Sequence changes in a nanobody designed against ZapA

The target is the bacterial cell division protein ZapA: MSHRVKVEIYDQPYTISGELDPEYVTQLARLVDEKMRGIARDSGTVDSVRVAVLAALAIADELESLRQEHARRDASVRERAERCLTLVERALRQSA

The starting nanobody, numbered sequentially along its chain, is: QVQLQESGGGLVQAGGSLRLSCAASGNFHIPLEEGWYRQAPGKEREFVASINILGDPKYADSVKGRFTISRDNAKNTVYLQMNSLKPEDTAVYYCAVKQFAGSSSGSRLTYWGQGTQVTVSS

Co-folded model of the target and the binder:
């Protein structure tokens, strides 16, 4: 089902159309708006295009940080599982 | 977590110049803004100058035309060139870095250096 969702980002209205849940689209818009407003408070620029670029960089950095954290957690679980398997294999060989 | 090391402070005569440096190290998120604040005895800490990662500078009115902020990305270092110094510029100068926390909440983290003393004699 297609939806038309009206949101406001950095004081500008947008209508977003698509199959996505309207509440989810509104949540995404709120996240972007919060990032842009935080940057505008902390930055020396008032140009909305430059604020949007800084917001995109902040979001990209957060995404890459999460990807690296997930990769480390997956590697740690795999290592522990492999150590357990090695110990079991050794024990089975010794009792055979 | 970011660690900041200021250098370049000292004693100088009115009309003179100093160049402050702030070297950043540690775990990195992209810093949104880096800059300088100062605090004179008995006063609140006040903004002096900042520069964002896109190179946009910002200055307090009291220092415009006399101070210049710049960034050397290769050295991860921010500089404050202070010219035409006045006795009222006497303060401890603090380097600060502002960046978003590693969460989606839009929270900000500000890291501060230990400070470097600038004293301008008349």
């Amino acid at each position: 089902m297609s939806h038309r969702v009206k949101v406001e980002i950095y004081d500008q209205p947008y209508t977003i159309s698509g199959e996505l849940d309207p509440e989810y689209v509104t949540q995404l818009a709120r996240l972007v708006d919060e990032k842009m407003r935080g940057i505008a408070r902390d930055s020396g620029t008032v140009d909305s295009v430059r604020v949007a670029v800084l917001a995109a960089l902040a979001i990209a950095d957060e995404l890459e940080s999460l990807r690296q954290e997930h990769a480390r957690r997956d590697a740690s679980v795999r290592e522990r599982a492999e150590r357990c398997l090695t110990l079991v294999e050794r024990a089975l060989r010794q009792s055979a | 977590q970011v660690q900041l090391q200021e250098s370049g402070g000292g004693l100088v005569q009115a009309g003179g110049s100093l160049r402050l440096s702030c070297a950043a190290s540690g775990n990195f998120h992209i810093p949104l803004e880096e800059g300088w604040y100062r605090q004179a005895p008995g006063k609140e800490r006040e903004f002096v100058a900042s520069i964002n990662i896109l190179g946009d500078p910002k200055y307090a009115d009291s220092v415009k035309g006399r101070f210049t902020i710049s960034r050397d990305n290769a050295k991860n270092t921010v500089y404050l060139q202070m010219n035409s110094l006045k006795p009222e510029d006497t303060a401890v100068y603090y380097c600060a870095v502002k960046q978003f926390a590693g969460s989606s909440s839009g929270s900000r983290l500000t890291y501060w250096g230990q400070g470097t003393q600038v004293t301008v004699s008349s």

None of these binders has been made or assayed, so all structures and binding effects are predictions.

The first candidate changes N to R at position 52 in CDR2 and R to K at position 108 in CDR3, and ranks lower than the starting sequence. Neither nanobody can be placed reliably on ZapA, so contacts cannot explain the difference. The start remains the parent sequence, the best design so far and the basis for further mutations.

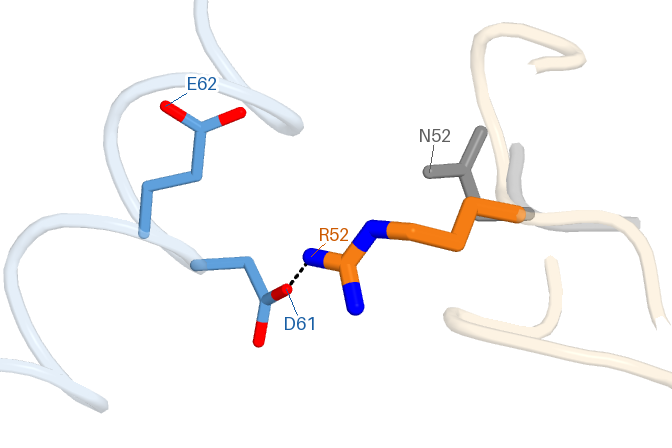
N to R at position 52 near target D61 and E62, with the old binder laid onto the new pose; old side chains are gray, new ones orange and target residues blue. These views use one predicted model apiece and draw its polar contacts as dashes; a bond that most other predictions lack is treated as absent in the text.

Changing K to N at position 58 in CDR2 and R to S at position 108 is predicted to be tolerated, with no real change in rank. This candidate does adopt a defined position, but binder N58 only grazes target G44 and binder S108 finds no lasting partner. Neither mutation is kept.

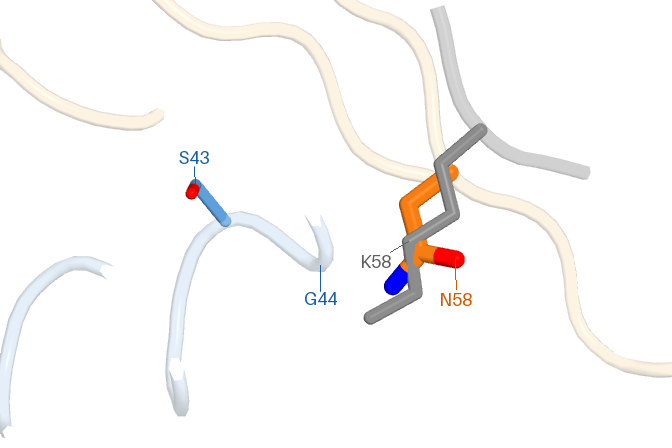
K to N at position 58, with target S43 and G44.

Two CDR3 mutations, F to L at position 100 and G to D at position 106, leave the ranking about level. One shrinks a hydrophobic side chain and the other adds a charge, but the binding mode remains uncertain and the parent sequence stands.

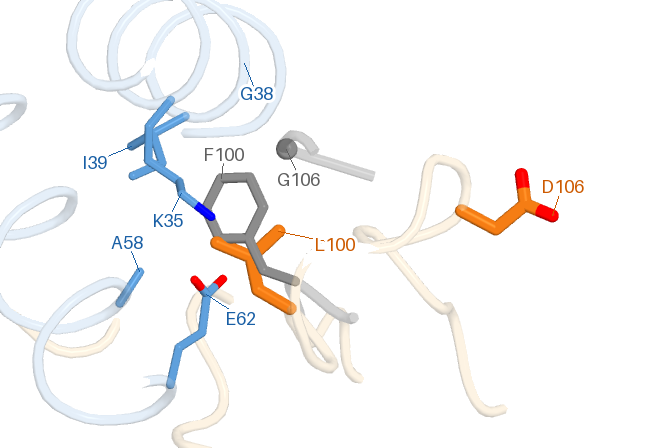
F to L at position 100 and G to D at position 106, with target K35, G38, I39, A58 and E62.

The next candidate combines I to Y at position 30 and L to K at position 32 in CDR1, L to A at position 54 in CDR2, and R to L at position 108. It is predicted to bind worse and is dropped. The aliphatic side chains at 30, 32 and 54 are replaced together, and without a dependable model of the complex none can be singled out.

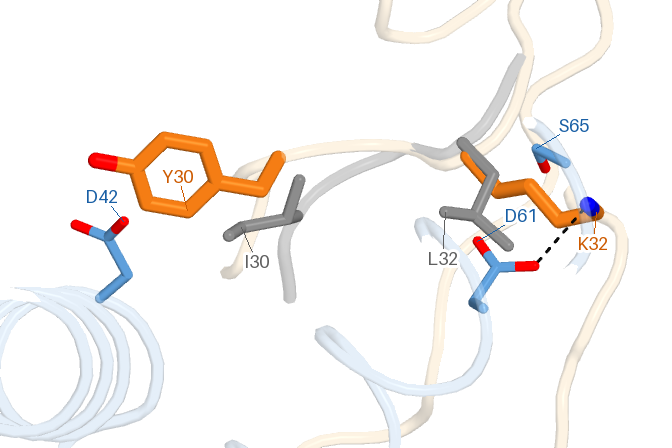
I to Y at position 30 and L to K at position 32, with target D42, D61 and S65 and the old binder laid onto the new pose.

Mutating N to T at position 52, L to G at position 54 and R to D at position 108 gives a predicted loss. The set removes a hydrophobic side chain and reverses a charge, but the placement is too uncertain to show which matters. It is discarded.

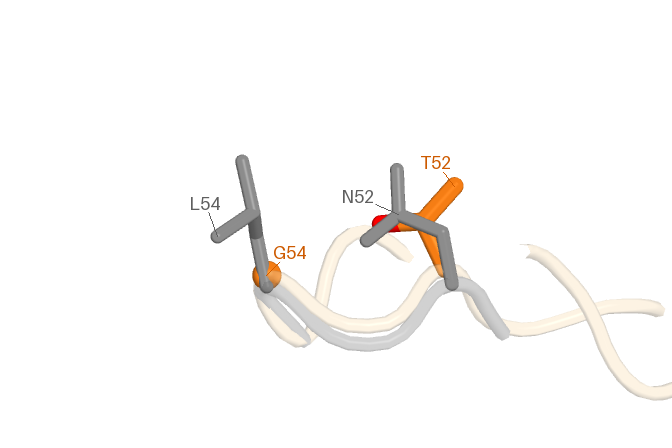
L to G at position 54 and N to T at position 52, with the old binder laid onto the new pose and no target residue near enough to draw.

H to Q at position 29 in CDR1, together with N to D at position 52, is computed to be unfavorable and is not retained. Again there are no trustworthy contacts to interpret. Every candidate so far that replaces binder N52 ranks lower, though always with other mutations present.

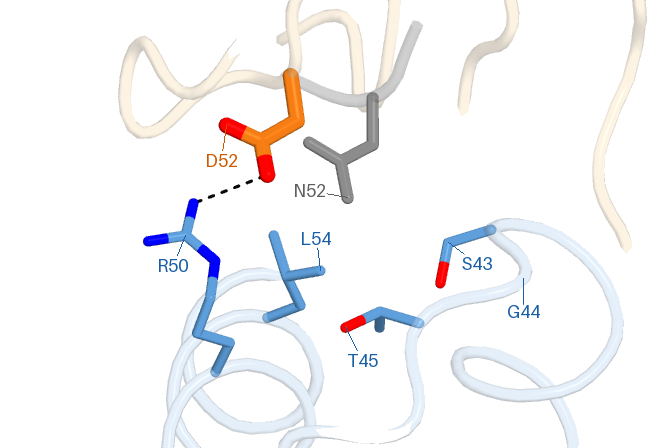
N to D at position 52, with target S43, G44, T45, R50 and L54.

With I to L at position 30 and R to T at position 108, the candidate ranks about the same as the parent sequence. Binder L30 rests against target L57 and D61, with its backbone hydrogen-bonded to D61, while binder T108 just reaches target D42. These contacts bring no clear advantage, and the start is retained.

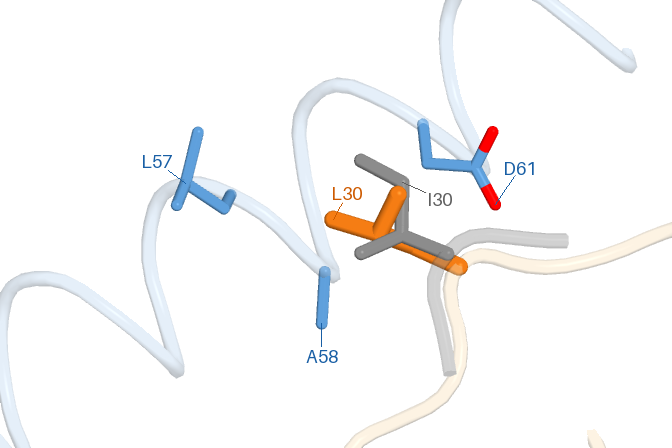
I to L at position 30, with target L57, A58 and D61.

G to A at position 102 and S to G at position 103, both in CDR3, yield a predicted gain. The nanobody now has a defined position, yet binder A102 has no consistent contact and binder G103 only brushes target E62. Moving the flexible glycine along by one residue may let the loop take a more suitable shape, although the contacts do not establish this. The candidate becomes the parent sequence.

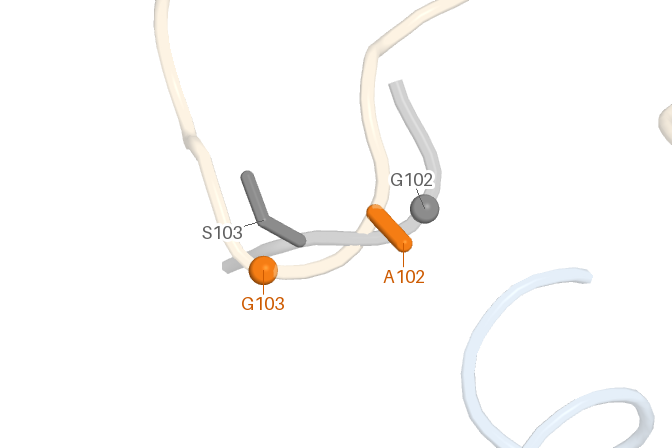
S to G at position 103 and G to A at position 102, with no target residue near enough to draw.

The following candidate changes I to L at position 30 and S to N at position 50 in CDR2, and ranks higher. Binder I30 already touches target D61 and bonds to it through the backbone; leucine, which branches farther from the main chain, also reaches the hydrophobic target L57. Binder S50 has no regular partner, whereas the longer N50 hydrogen-bonds to the backbone of target D42.

Elsewhere, binder L32 meets target A58 and binder K58 bonds to the backbone of target R41. Less favorably, binder H29 loses its packing against target D61, and the acidic binder E33 approaches the acidic target D42. Both mutations are carried forward, with their separate contributions unresolved.

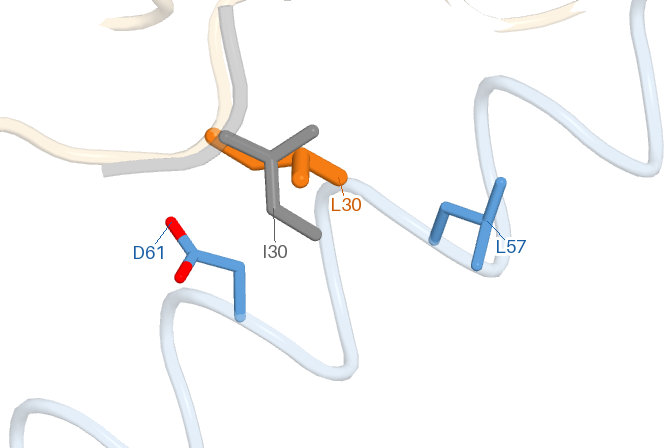
I to L at position 30, with target L57 and D61.

I to V at position 53 in CDR2, paired with R to S at position 108, is predicted to be severely damaging. In the parent sequence, binder I53 only skims target L54 and L57, but binder R108 forms a salt bridge with target D42 and a hydrogen bond to the backbone of target G38. The candidate has no reliable placement and is rejected. Losing the arginine is the likelier cause in this background, even though the same mutation was part of a neutral pair in the starting sequence.

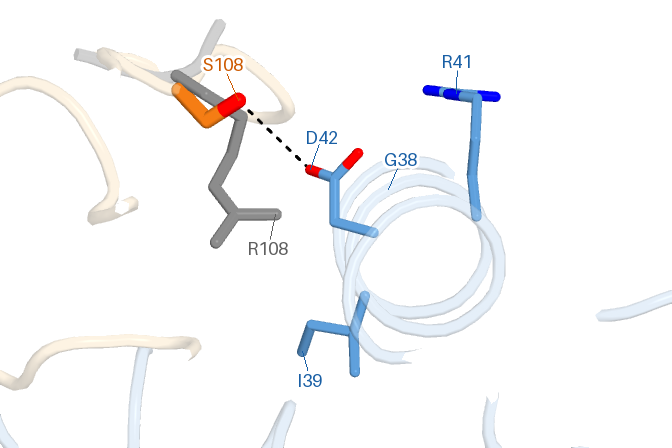
R to S at position 108, with target G38, I39, R41 and D42.

A candidate with N to L at position 50, D to H at position 56 in CDR2 and G to K at position 103 ranks far lower. Each original residue has a polar contact: binder N50 with the backbone of target D42, binder D56 in a salt bridge with target R50, and the backbone of binder G103 with target E62. Leucine cannot supply the first, histidine lacks the negative charge for the second, and lysine may restrict the loop. Any of these could explain why the binding mode becomes uncertain, and none is kept.

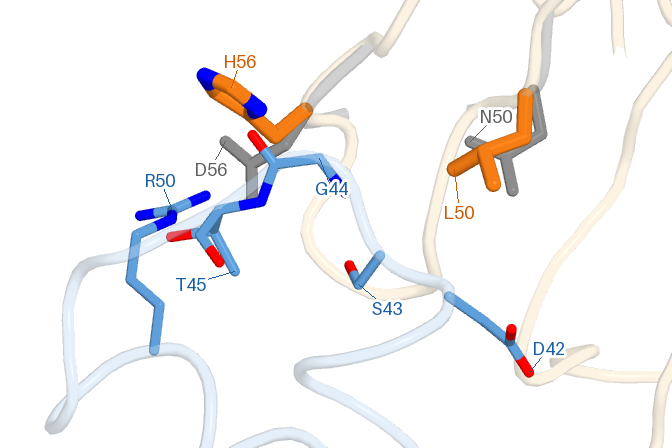
D to H at position 56 and N to L at position 50, with target D42, S43, G44, T45 and R50 and the variant laid onto the earlier design's pose.

Combining I to V at position 53 with S to G at position 105 in CDR3 is computed to be neutral. Binder V53 grazes target L54 and L57 as isoleucine does, which supports the inference that the earlier large loss arose at position 108. Binder G105 gives up serine's packing against target L31 and E34 and its hydrogen bond to that glutamate, but still bonds to target K35 through the backbone. Binder L32 also leaves target A58. These contacts appear dispensable here, and the parent sequence is unchanged.

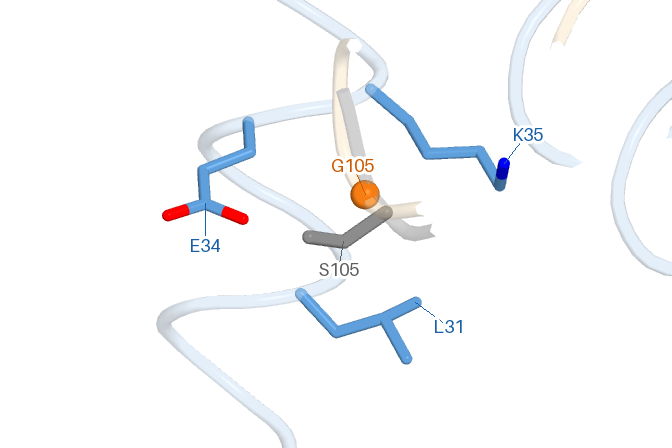
S to G at position 105, with target L31, E34 and K35.

E to V at position 33 in CDR1, K to N at position 58 and F to Y at position 100 are together predicted to be advantageous. Binder V33 lies against target D42 and S43 as the glutamate did, but without the like charge. Binder F100 touches target K35, I39 and A58; tyrosine keeps the I39 contact and can use its hydroxyl to hydrogen-bond to D42. Binder N58 loses lysine's bond to the backbone of target R41 and only brushes target S43 and G44.

Binder H29, N52 and K98 gain contacts with target D61, T45 and D42, respectively, while binder D56, S104 and S105 lose contacts with target T45, K35 and E34. A better chemical match around D42 plausibly explains the gain, though no mutation is isolated. All three enter the parent sequence.

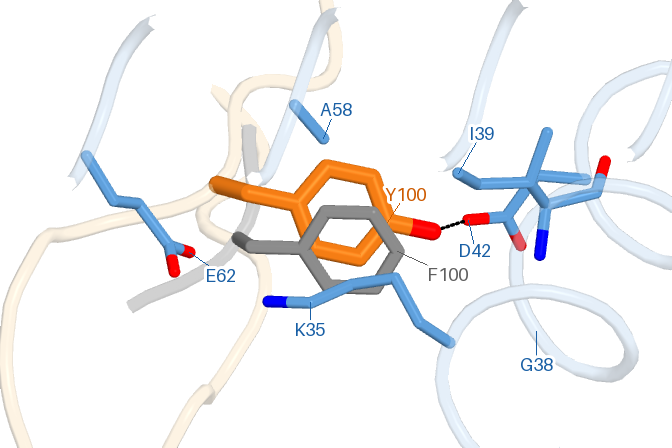
F to Y at position 100, with target K35, G38, I39, D42, A58 and E62.

Changing L to I at position 30 and I to M at position 53 produces a predicted loss. Binder I30 holds target D61 but no longer reaches target L57, and binder M53 also loses isoleucine's light contact with L57. Binder N52 loses a hydrogen bond to target S43. Poorer coverage of L57 may be responsible, and the parent sequence keeps L30 and I53.

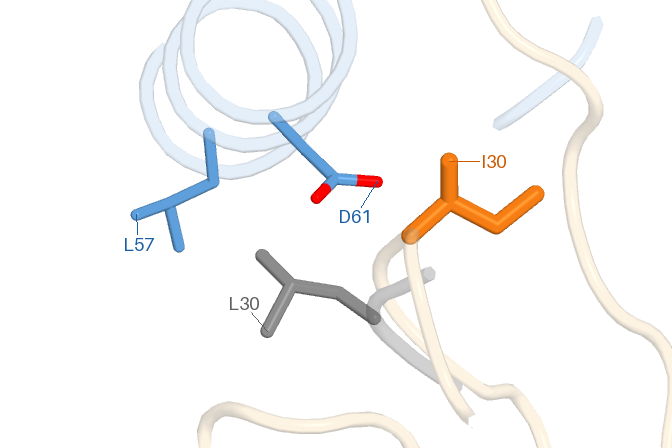
L to I at position 30, with target L57 and D61.

The candidate carrying D to N at position 56, Y to L at position 100 and G to P at position 106 is predicted to bind much worse. Asparagine lacks the charge that pairs binder D56 with target R50, and leucine lacks the ring and hydroxyl with which binder Y100 engages target I39 and D42. Binder G106 has no stable contact, but proline could distort CDR3. The complex is no longer well defined, the causes cannot be separated, and the set is dropped.

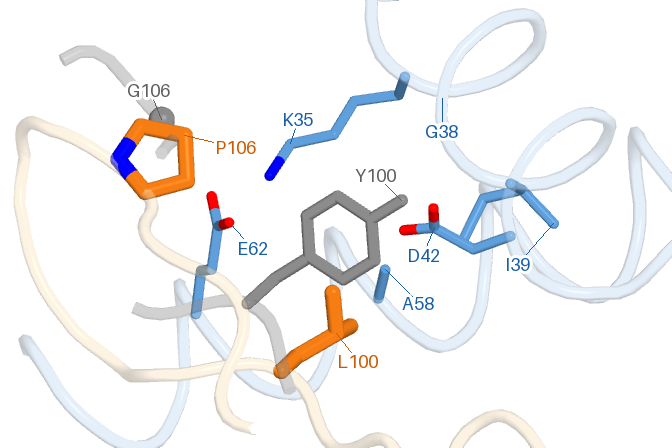
Y to L at position 100 and G to P at position 106, with target K35, G38, I39, D42, A58 and E62.

N to Q at position 52 and L to W at position 54 are computed to be strongly unfavorable. In the parent sequence, binder N52 hydrogen-bonds to target S43 and T45 and touches target L54. Binder L54 nestles against target R50, V53 and L54, with a backbone hydrogen bond to R50. The candidate has no dependable placement, perhaps because the larger side chains disturb this fit. Smaller replacements also appear in lower-ranked candidates, so the original shapes may matter, and both residues stay.

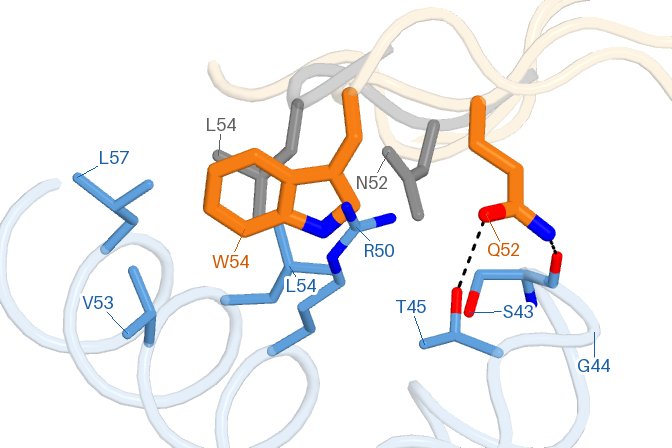
L to W at position 54 and N to Q at position 52, with target S43, G44, T45, R50, V53, L54 and L57.

A further candidate changes H to R at position 29, E to M at position 34 in CDR1, S to G at position 105 and R to S at position 108, and is predicted to bind better. Binder H29 touches and hydrogen-bonds to target D61; the longer, positively charged R29 forms a salt bridge with it and extends to target S65. Binder position 34 has no persistent contact before or after. Binder G105 gains a backbone hydrogen bond to target K35, where serine by now has no steady partner.

Binder S108 replaces arginine's salt bridge to target D42 with a hydrogen bond and removes a positive charge near target R41. Binder V33 loses contact with D42, binder K98 loses its salt bridge to it, and binder N52 loses its bond to target S43. Serine may be acceptable at 108 now because binder Y100 also holds D42 and binder E33 is gone. The four mutations share the credit and are all kept.

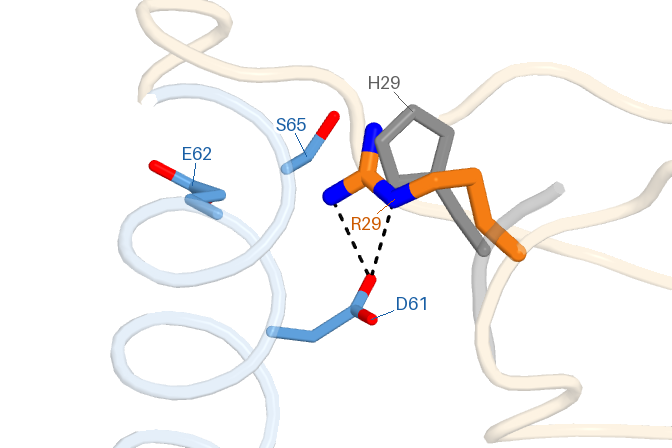
H to R at position 29, with target D61, E62 and S65.

This candidate is the best overall and ranks far higher than the start, although its modelled interface is only moderately certain. Its sequence is: QVQLQESGGGLVQAGGSLRLSCAASGNFRLPLVMGWYRQAPGKEREFVANINILGDPNYADSVKGRFTISRDNAKNTVYLQMNSLKPEDTAVYYCAVKQYAAGSGGSSLTYWGQGTQVTVSS

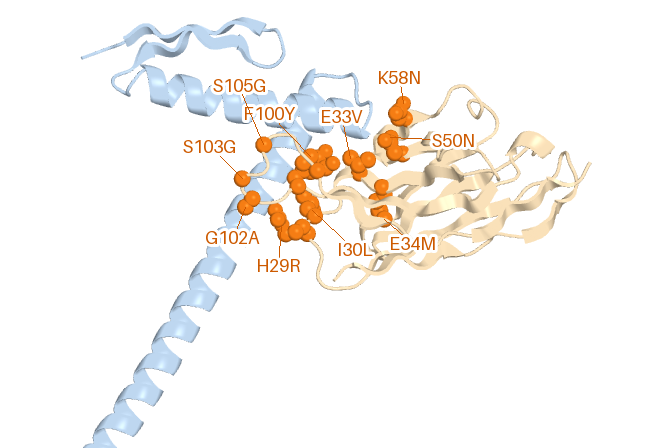
The whole final complex, with ZapA in pale blue, the nanobody in pale orange and side chains that differ from the start as orange spheres.

The predictions favor a binder that matches the charges on this largely helical surface and covers the hydrophobic residues between them. At target D42 they favor hydrogen-bond donors: binder N50 to its backbone, along with Y100, whose ring also covers target I39, and S108. Binder K98 lies alongside, and the neutral V33 meets target S43. In CDR2, the preferred arrangement is asparagine at 52 for target T45, leucine at 54 for target R50, V53 and L54, and an acid at 56 for target R50.

In CDR1, the predictions favor a long basic side chain at 29 for target D61, and leucines at 30 and 32 for target L57 and A58. In CDR3, they favor small residues, with A102 against target E62 and L66, glycine at 103, and the backbone of G105 bonded to target K35. They argue against an acid beside target D42, replacing binder N52 or L54, removing the charge at 56, or giving up the arginine at 108 before D42 has other support. Because every candidate carries several mutations, each of these preferences remains an inference.